# Fitting an antibody to an Mth938-like protein

A cysteine closes the chain of our target, an Mth938-like domain-containing protein. It lies in a binding site that mixes hydrophobic patches with lysines and acidic residues.

Target sequence: MRIESYEFGRIVIDGREYRNDVIIFEDHVKGDWWRREGHRLQIEDLDEIVEKKPELLIVGTGYSGLMVVPKNVEDYLNSLGIELKAMDTRKAVDLYNKVSGEKRVIAALHLTC

Starting antibody Fv: VH: QVQLVQSGAEVKKPGSSVKVSCKASGYNFNNYYIHWVRQAPGQGLEWMGEILAEYDLIDYNQRFKGRVTITADESTSTAYMELSSLRSEDTAVYYCARAKDLPHYLFDIWGQGTLVTVSS VL: DIVMTQTPLSLSVTPGQPASISCRSSQSLLHDGVDRGVHWYLQKPGQSPQLLIYEVSNRASGVPDRFSGSGSGTDFTLKISRVEAEDVGVYYCMQIFDDPPTFGQGTKLEIK

In silico complex, binder last:
Amino acid sequence: MRIESYEFGRIVIDGREYRNDVIIFEDHVKGDWWRREGHRLQIEDLDEIVEKKPELLIVGTGYSGLMVVPKNVEDYLNSLGIELKAMDTRKAVDLYNKVSGEKRVIAALHLTC
Amino acid sequence: QVQLVQSGAEVKKPGSSVKVSCKASGYNFNNYYIHWVRQAPGQGLEWMGEILAEYDLIDYNQRFKGRVTITADESTSTAYMELSSLRSEDTAVYYCARAKDLPHYLFDIWGQGTLVTVSS
Amino acid sequence: DIVMTQTPLSLSVTPGQPASISCRSSQSLLHDGVDRGVHWYLQKPGQSPQLLIYEVSNRASGVPDRFSGSGSGTDFTLKISRVEAEDVGVYYCMQIFDDPPTFGQGTKLEIK
Repeated sequence: MRIESYEFGRIVIDGREYRNDVIIFEDHVKGDWWRREGHRLQIEDLDEIVEKKPELLIVGTGYSGLMVVPKNVEDYLNSLGIELKAMDTRKAVDLYNKVSGEKRVIAALHLTC
Repeated sequence: QVQLVQSGAEVKKPGSSVKVSCKASGYNFNNYYIHWVRQAPGQGLEWMGEILAEYDLIDYNQRFKGRVTITADESTSTAYMELSSLRSEDTAVYYCARAKDLPHYLFDIWGQGTLVTVSS
Repeated sequence: DIVMTQTPLSLSVTPGQPASISCRSSQSLLHDGVDRGVHWYLQKPGQSPQLLIYEVSNRASGVPDRFSGSGSGTDFTLKISRVEAEDVGVYYCMQIFDDPPTFGQGTKLEIK
């Protein structure tokens, strides 16, 4: 999977456009990623990701980085041996494209604020 | 003790380059961004760019893109900033500072600063 | 680039009196009701900058409670309830809302 472009509210992955939040799995993209709270990540939002047991989870916290990633989410992922990197989505896109061919990586990306 | 120690002051001619080092100690260098911020004499602060050494993830202020190169050496826990095609307007104190991924741009530890003077 | 405008640029205060520094952004830093787009730094004479307030209103570790931050949208304020001699220096606001992050021009605080 390769992210070809990203701007506020719009991402193109392997030639397909998405306008809602996404999860990029190793073999497919889940459009319409929904969270219980739009501005806060919770453990319950991560069930499908954790099931895949990635080496690295990249969380894009929005164009301006305003989505909160609480400490308990970070601790939960670490307890399962999953490395977490959380950053604004512009930087998350760059990181994903750098490492997706080298590690088992999932990216969970908030596309707006 | 967490600290960032920068290389010493430099005097440069217009058109040349300068490379400033920033050595980290007392923490895991790979877990933090290193940012570069400059301050012209009697002026405010200007962000130049950042690096996350673990993944060689680099971003530049577009104002300096093409003239600034930021690198890091994980084995020595040292970040570098190189500014090329120097002009008199580049005379400034250059700081490195660290930040975690979140909150963004939260510079909790700063280097002591490196004065770069550009004069003919 | 977002322009941050500080007022006043210079402030002379009698010890024990309050001080207030304003920082205004060229565009709103408010998204989805969240105001986290401003940090405040102090640069004491001859020193590197140090973090005071992060994300509008949170005091950094070791910062006395006489410092407080507030604001929303385009208008942000740093207040010192009782100025002390050690508070002398230049105060900078910094927006972290959009890249590149940008600083205000600074407010010099002096003791009268």

All structures and binding outcomes here are computed, not measured. Antibody residues are labelled heavy or light and numbered sequentially along each chain; unlabelled residues belong to the target. Each mutant is built on the best design so far and compared with it.

## Around Asp88, Arg90 and Lys91

Heavy Tyr105 hydrogen-bonds to Lys91, and light Asp99 sits near the like-charged Asp88. With glutamate in place of heavy Tyr105 and tyrosine in place of light Asp99, is binding tighter or looser?

Result: Looser, by prediction. The new tyrosine hydrogen-bonds to Asp88 and Lys91, but the glutamate trades a hydrogen bond for proximity to Asp88, which may cost more.

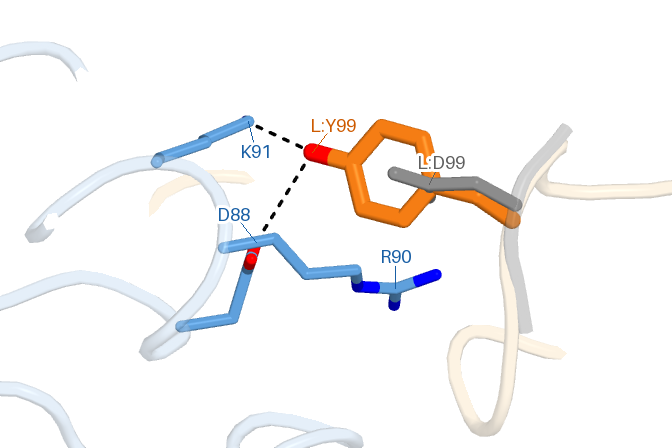
Tyrosine in place of light Asp99, with Asp88, Arg90 and Lys91 (old side chain gray, new orange, target blue). These views use one predicted model apiece and draw its polar contacts as dashes; the description keeps to bonds found in a majority of the models.

Heavy Asp59 grazes Lys91, while light Asp98 forms a salt bridge with Arg90. True or false: glutamate in place of heavy Asp59, with glutamine in place of light Asp98, improves binding?

Result: False, it is predicted to underperform. The glutamate meets Lys91 but approaches Asp94, and the glutamine leaves Arg90. Repulsion and lost attraction may add up.

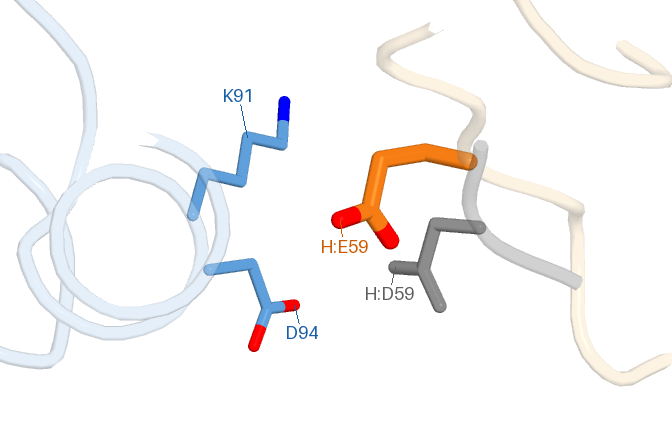
Glutamate in place of heavy Asp59, with Lys91 and Asp94.

Heavy His104 rests against Asp88, and light Phe97 brushes Ser64, Leu66 and Arg90. Take glutamate in place of heavy His104, tyrosine in place of light Phe97, and serines in place of light Asp98 and light Asp99. Helpful, harmful or neutral?

Result: Neutral, as modelled. The tyrosine contacts Leu66, and neither serine holds the target. One acid leaves Asp88 as another arrives, so gains and losses may cancel.

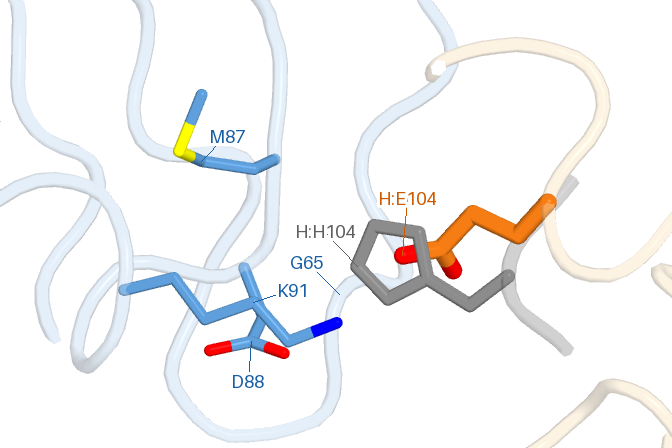
Glutamate in place of heavy His104, with Met87, Asp88 and Lys91.

Lys91 has a salt bridge to heavy Glu50 and a hydrogen bond to heavy Tyr105. Would we regret asparagine in place of the former and tryptophan in place of the latter?

Result: Probably; predicted binding worsens. Tryptophan leans on Lys91 and asparagine scarcely reaches it, suggesting that packing cannot replace both polar partners.

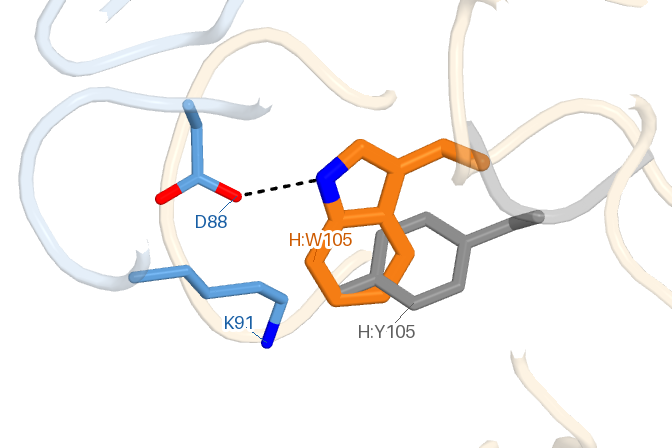
Tryptophan in place of heavy Tyr105, with Asp88 and Lys91.

Heavy Tyr33 skims Met87 and, like heavy Asp59, Lys91. Does tryptophan in place of heavy Tyr33, with glutamate in place of heavy Asp59, tighten or loosen binding?

Result: Neither; predicted binding is similar. The larger ring settles against Lys91, perhaps offset by the glutamate's approach to Asp94.

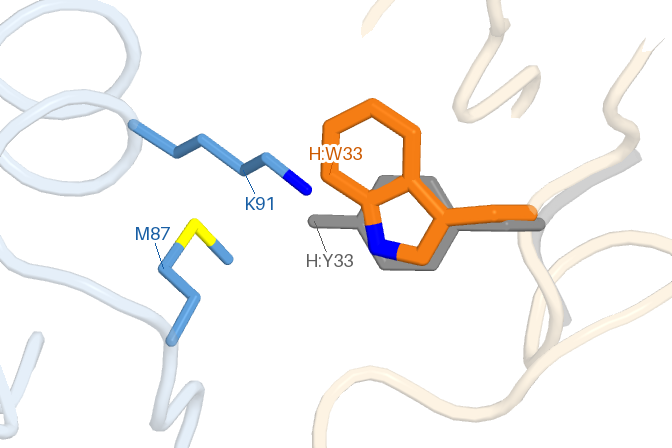
Tryptophan in place of heavy Tyr33, with Met87 and Lys91.

## The Leu95 patch and the terminal cysteine

Heavy Tyr55 nestles against Leu56, Lys85, Leu95 and Val99 and hydrogen-bonds to Glu83 and Lys103, while heavy Asp101 grazes Lys85 and Ala86. This mutant has asparagine in place of heavy Tyr55, serine in place of heavy Asp101, leucine in place of heavy Tyr105 and phenylalanine in place of light Asp98. True or false: it binds better?

Result: False, it is predicted to do far worse. No reliable bound structure emerges, so there are no new contacts to read. Disturbing the partners of Leu95, Lys91 and Arg90 together may remove too much support.

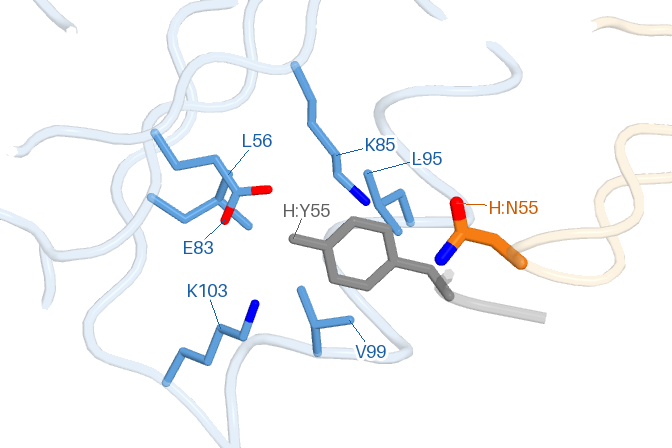
Asparagine in place of heavy Tyr55, with Glu83, Leu95, Val99 and Lys103.

Light His31 touches Phe8, Leu66 and Cys113; light Ala60 has no lasting contact. Does phenylalanine in place of each help, hurt or change nothing?

Result: It helps predicted binding, and both replacements carry forward. Light Phe31 lies against His39, Leu66 and Cys113, where a more hydrophobic ring plausibly fits better. Light Phe60 stays off the target, though it could contribute indirectly.

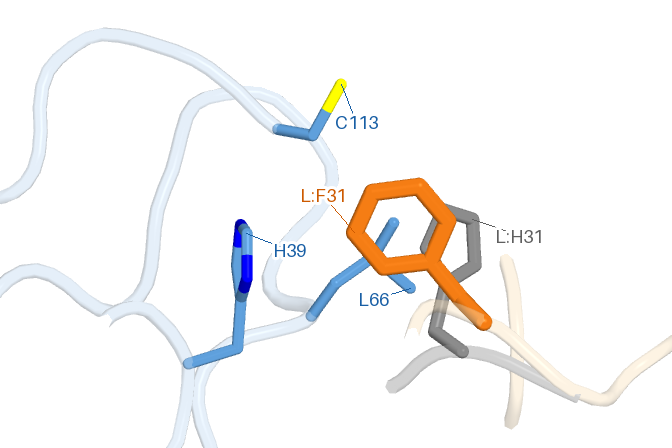
Phenylalanine in place of light His31, with His39, Leu66 and Cys113 and the old binder overlaid on the new pose.

## The Lys85 strand and its neighbors

Heavy Asp101 now touches Lys85, hydrogen-bonds to the Ala86 backbone and sits near Glu74. Heavy Leu102 contacts Val69 and Ala86. Would we regret asparagine in place of heavy Asp101 and isoleucine in place of heavy Leu102?

Result: Very likely; predicted binding falls sharply. Isoleucine keeps the same partners, while asparagine merely rests on Ala86. The lost backbone bond may matter in this setting, but the contacts hardly explain so large a drop.

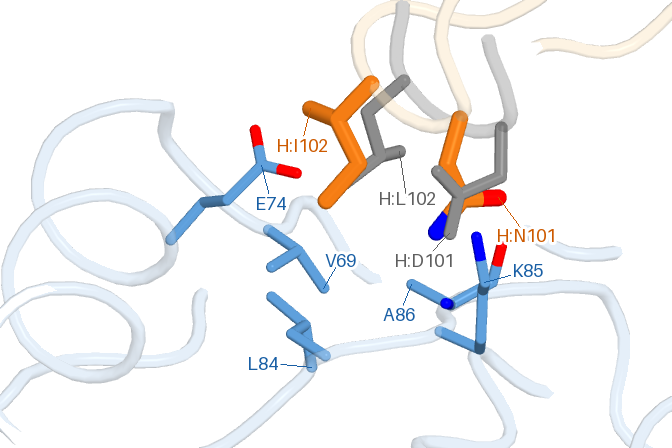
Isoleucine in place of heavy Leu102 and asparagine in place of heavy Asp101, with Val69, Glu74, Lys85 and Ala86.

Heavy Leu52 touches Lys85, as heavy Asp101 does; heavy Lys100 and heavy Pro103 lack steady contacts. Take aspartate in place of heavy Leu52, tyrosine in place of heavy Lys100, and asparagines in place of heavy Asp101 and heavy Pro103. Tighter or looser?

Result: Tighter, by prediction, and all four carry forward. Heavy Asp52 forms a salt bridge with Lys85, and heavy Tyr100 lies along Lys71 and Glu74, hydrogen-bonding to the latter. Heavy Asn101 touches Lys85, while heavy Asn103 stays free. The new pairings probably help, though none is tested alone.

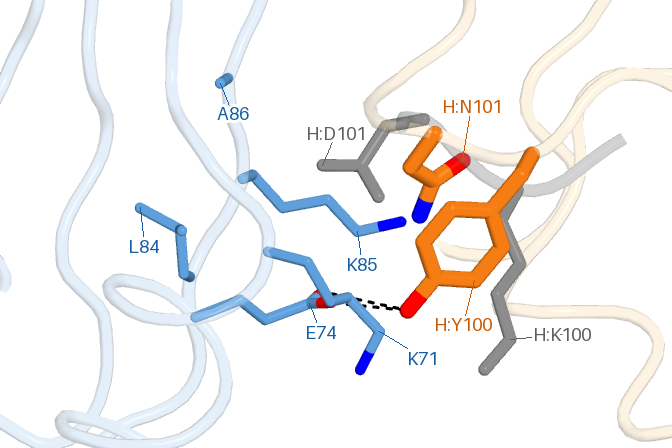
Asparagine in place of heavy Asp101 and tyrosine in place of heavy Lys100, with Lys71, Glu74 and Lys85.

Heavy Leu57 now touches Met87, and heavy Leu102 meets Val69, Lys71 and Glu74. Light Phe31 covers the cysteine patch, and light Phe97 brushes Ser64 and Leu66. Try valines in place of heavy Leu57 and light Phe97, aspartate in place of heavy Leu102 and tryptophan in place of light Phe31. True or false: this beats the best design so far?

Result: False, modelled binding weakens. The antibody shifts, and although the tryptophan hydrogen-bonds to the Cys113 backbone, heavy Asp102 loses contact. A charge probably suits Val69 poorly, but the other replacements may share the blame.

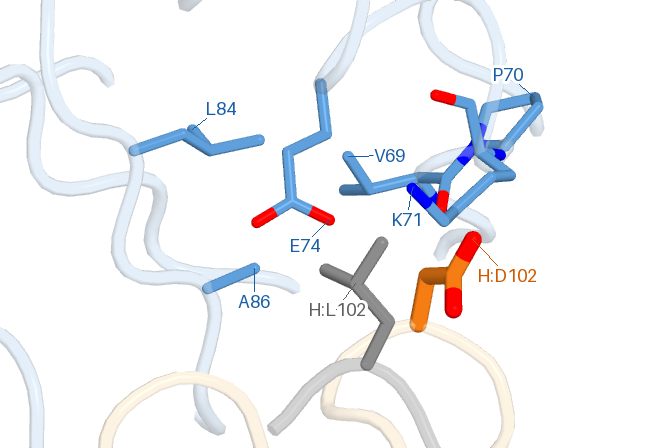
Aspartate in place of heavy Leu102, with Val69, Lys71 and Glu74.

Heavy Tyr55 occupies the Leu95 patch, and heavy Tyr100 holds Lys71 and Glu74. How do tryptophan in place of heavy Tyr55 and alanine in place of heavy Tyr100 rate?

Result: They hurt predicted binding. Tryptophan preserves the packing but, lacking a hydroxyl, loses the hydrogen bonds to Glu83 and Lys103. Alanine makes no steady contact. Either loss could be responsible.

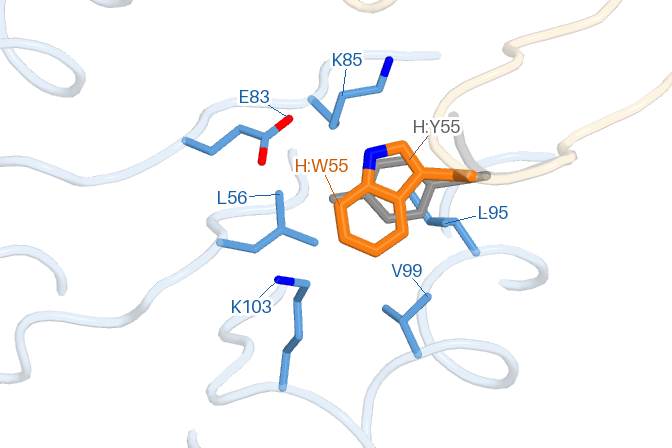
Tryptophan in place of heavy Tyr55, with Glu83, Leu95, Val99 and Lys103.

Heavy Tyr33 skims Ala86 and Met87, while heavy Leu102 spans Val69, Lys71 and Glu74. Would we regret isoleucine in place of heavy Tyr33 and valine in place of heavy Leu102?

Result: Probably; computed binding declines. Isoleucine finds no partner, valine contacts only Ala86, and heavy Tyr100 stops leaning on Lys71. The smaller side chains may lack the reach.

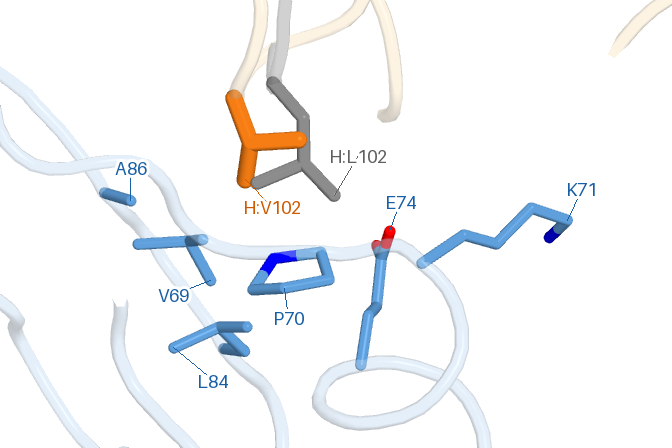
Valine in place of heavy Leu102, with Val69, Lys71 and Ala86.

## Along the Lys91 helix

Heavy Glu50 pairs with Lys91, and heavy Leu57 rests on Met87. With glutamine in place of each, is binding tighter or looser?

Result: Neither, in the prediction. The salt bridge disappears, but heavy Gln57 hydrogen-bonds to the Lys91 backbone and touches Leu95, possibly compensating.

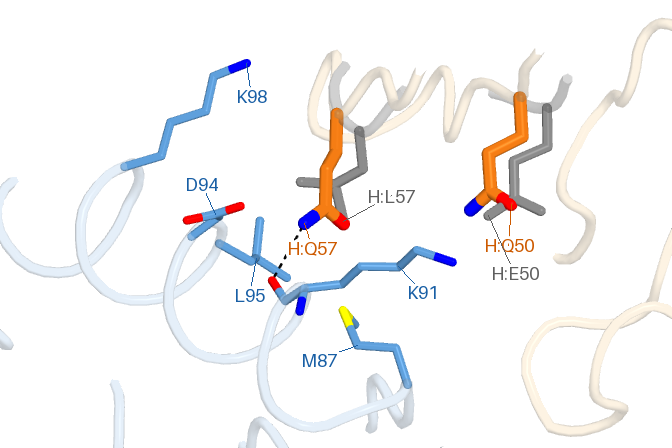
Glutamines in place of heavy Leu57 and heavy Glu50, with Met87, Lys91 and Leu95.

Return to the tyrosines that hold the Leu95 patch and Glu74. True or false: asparagine in place of heavy Tyr55, with serine in place of heavy Tyr100, comes out ahead?

Result: False, predicted binding is far weaker. Asparagine retains Leu95, Val99 and Lys103 but gives up Leu56, Glu83 and Lys85, and serine holds nothing. Small polar groups seem unable to stand in for both rings.

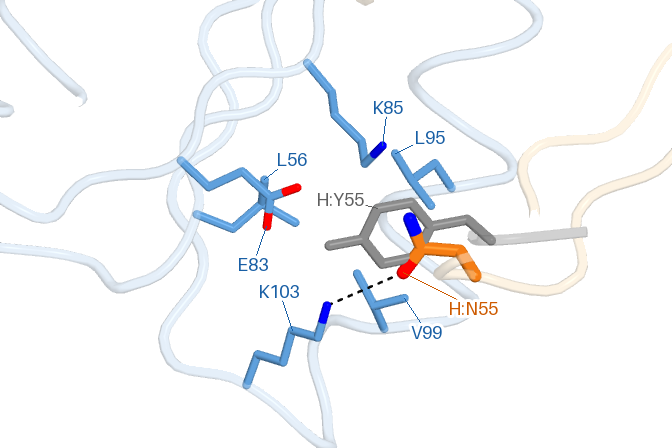
Asparagine in place of heavy Tyr55, with Leu56, Glu83, Lys85 and Leu95.

## The target's loops and the Ala86 backbone

Heavy Leu102 still meets Val69, Lys71 and Glu74, while light Ile96 has no stable contact. Do isoleucine in place of heavy Leu102 and threonine in place of light Ile96 help, hurt or neither?

Result: They help, as computed, and both carry forward. Isoleucine keeps Val69 and Lys71, threonine brushes Ser64, and heavy Tyr33 gains a hydrogen bond to the Ala86 backbone. The loops may settle better. The same isoleucine appears in an earlier, much poorer mutant, so context seems important.

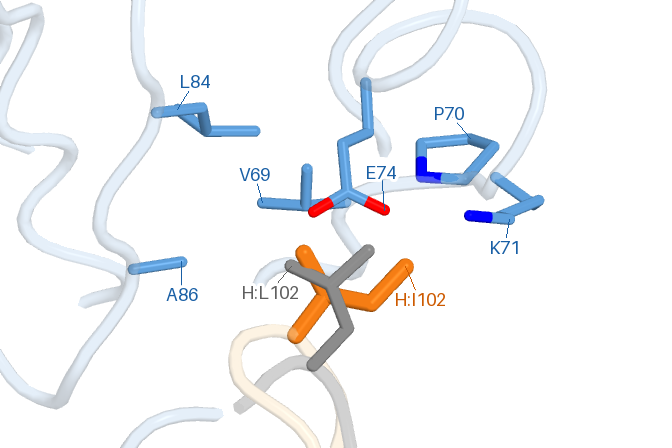
Isoleucine in place of heavy Leu102, with Val69, Lys71 and Glu74.

Light Phe31 now touches Phe8, Thr112 and Cys113, and light Asp99 forms salt bridges with Arg90 and Lys91. Would we regret isoleucine in place of light Phe31 and glutamate in place of light Asp99?

Result: Not really; expected binding is about the same, and neither is kept. Isoleucine retains Phe8 and Cys113, and glutamate retains Lys91, so similar chemistry may suffice.

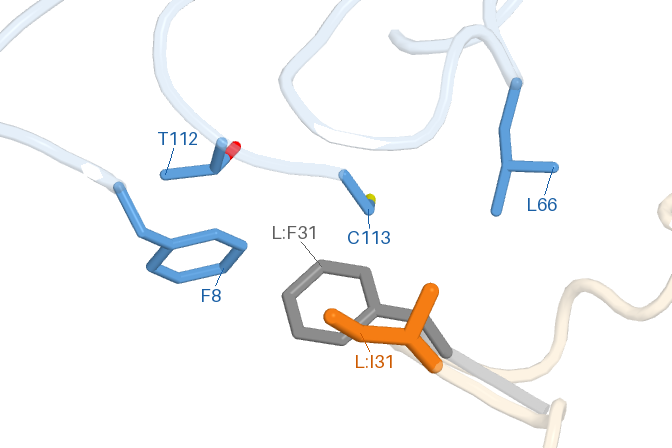
Isoleucine in place of light Phe31, with Phe8, Thr112 and Cys113.

Heavy Asn101 now hydrogen-bonds to Glu74 and the backbones of Leu84 and Ala86, sharing Ala86 with heavy Tyr33. Does methionine in place of heavy Tyr33, with leucine in place of heavy Asn101, tighten or loosen binding?

Result: It loosens predicted binding greatly. Leucine touches only Lys85, and methionine loses contact. These nonpolar side chains cannot reproduce the hydrogen bonds, which probably explains the drop.

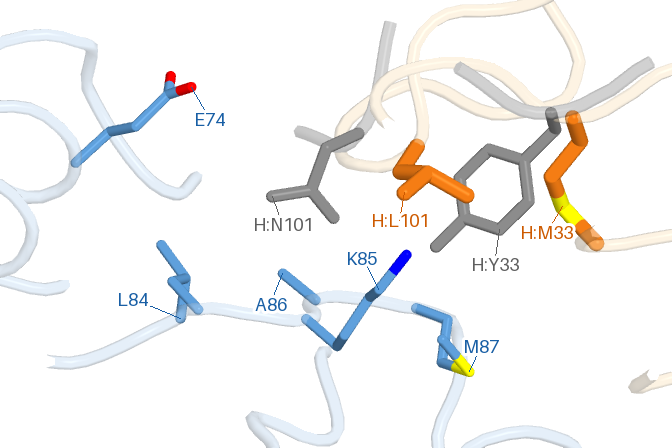
Leucine in place of heavy Asn101 and methionine in place of heavy Tyr33, with Glu74, Leu84 and Ala86.

## The whole interface

The best design overall carries heavy Asp52, Tyr100, Asn101, Ile102 and Asn103, plus light Phe31, Phe60 and Thr96. It is predicted to bind far better than the starting antibody, with a confidently modelled interface.

Final sequence: VH: QVQLVQSGAEVKKPGSSVKVSCKASGYNFNNYYIHWVRQAPGQGLEWMGEIDAEYDLIDYNQRFKGRVTITADESTSTAYMELSSLRSEDTAVYYCARAYNINHYLFDIWGQGTLVTVSS VL: DIVMTQTPLSLSVTPGQPASISCRSSQSLLFDGVDRGVHWYLQKPGQSPQLLIYEVSNRFSGVPDRFSGSGSGTDFTLKISRVEAEDVGVYYCMQTFDDPPTFGQGTKLEIK

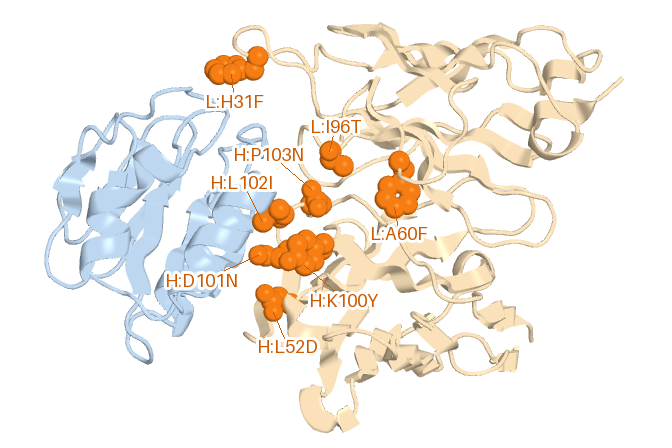
The final complex, with the target pale blue, the antibody pale orange and the replaced side chains as orange spheres.

What does this target want? Because the replacements come in groups, individual preferences remain inferences. The predictions favor tyrosines at heavy 55 and heavy 100, combining packing with hydrogen bonds at the Leu95 patch and Glu74. They also favor an acid at heavy 52 for Lys85, leucine or isoleucine at heavy 102 for Val69, and polar groups such as heavy Tyr33 and heavy Asn101 for the backbone around Ala86.

Elsewhere, they favor a hydrophobic residue at light 31 beside Cys113, and acidic or hydrogen-bonding partners for Arg90 and Lys91, including heavy Tyr105, although individual salt bridges appear negotiable. They argue against shrinking both anchoring tyrosines, putting an acid at heavy 102, or trading the hydrogen bonds along the Lys85 strand for nonpolar bulk.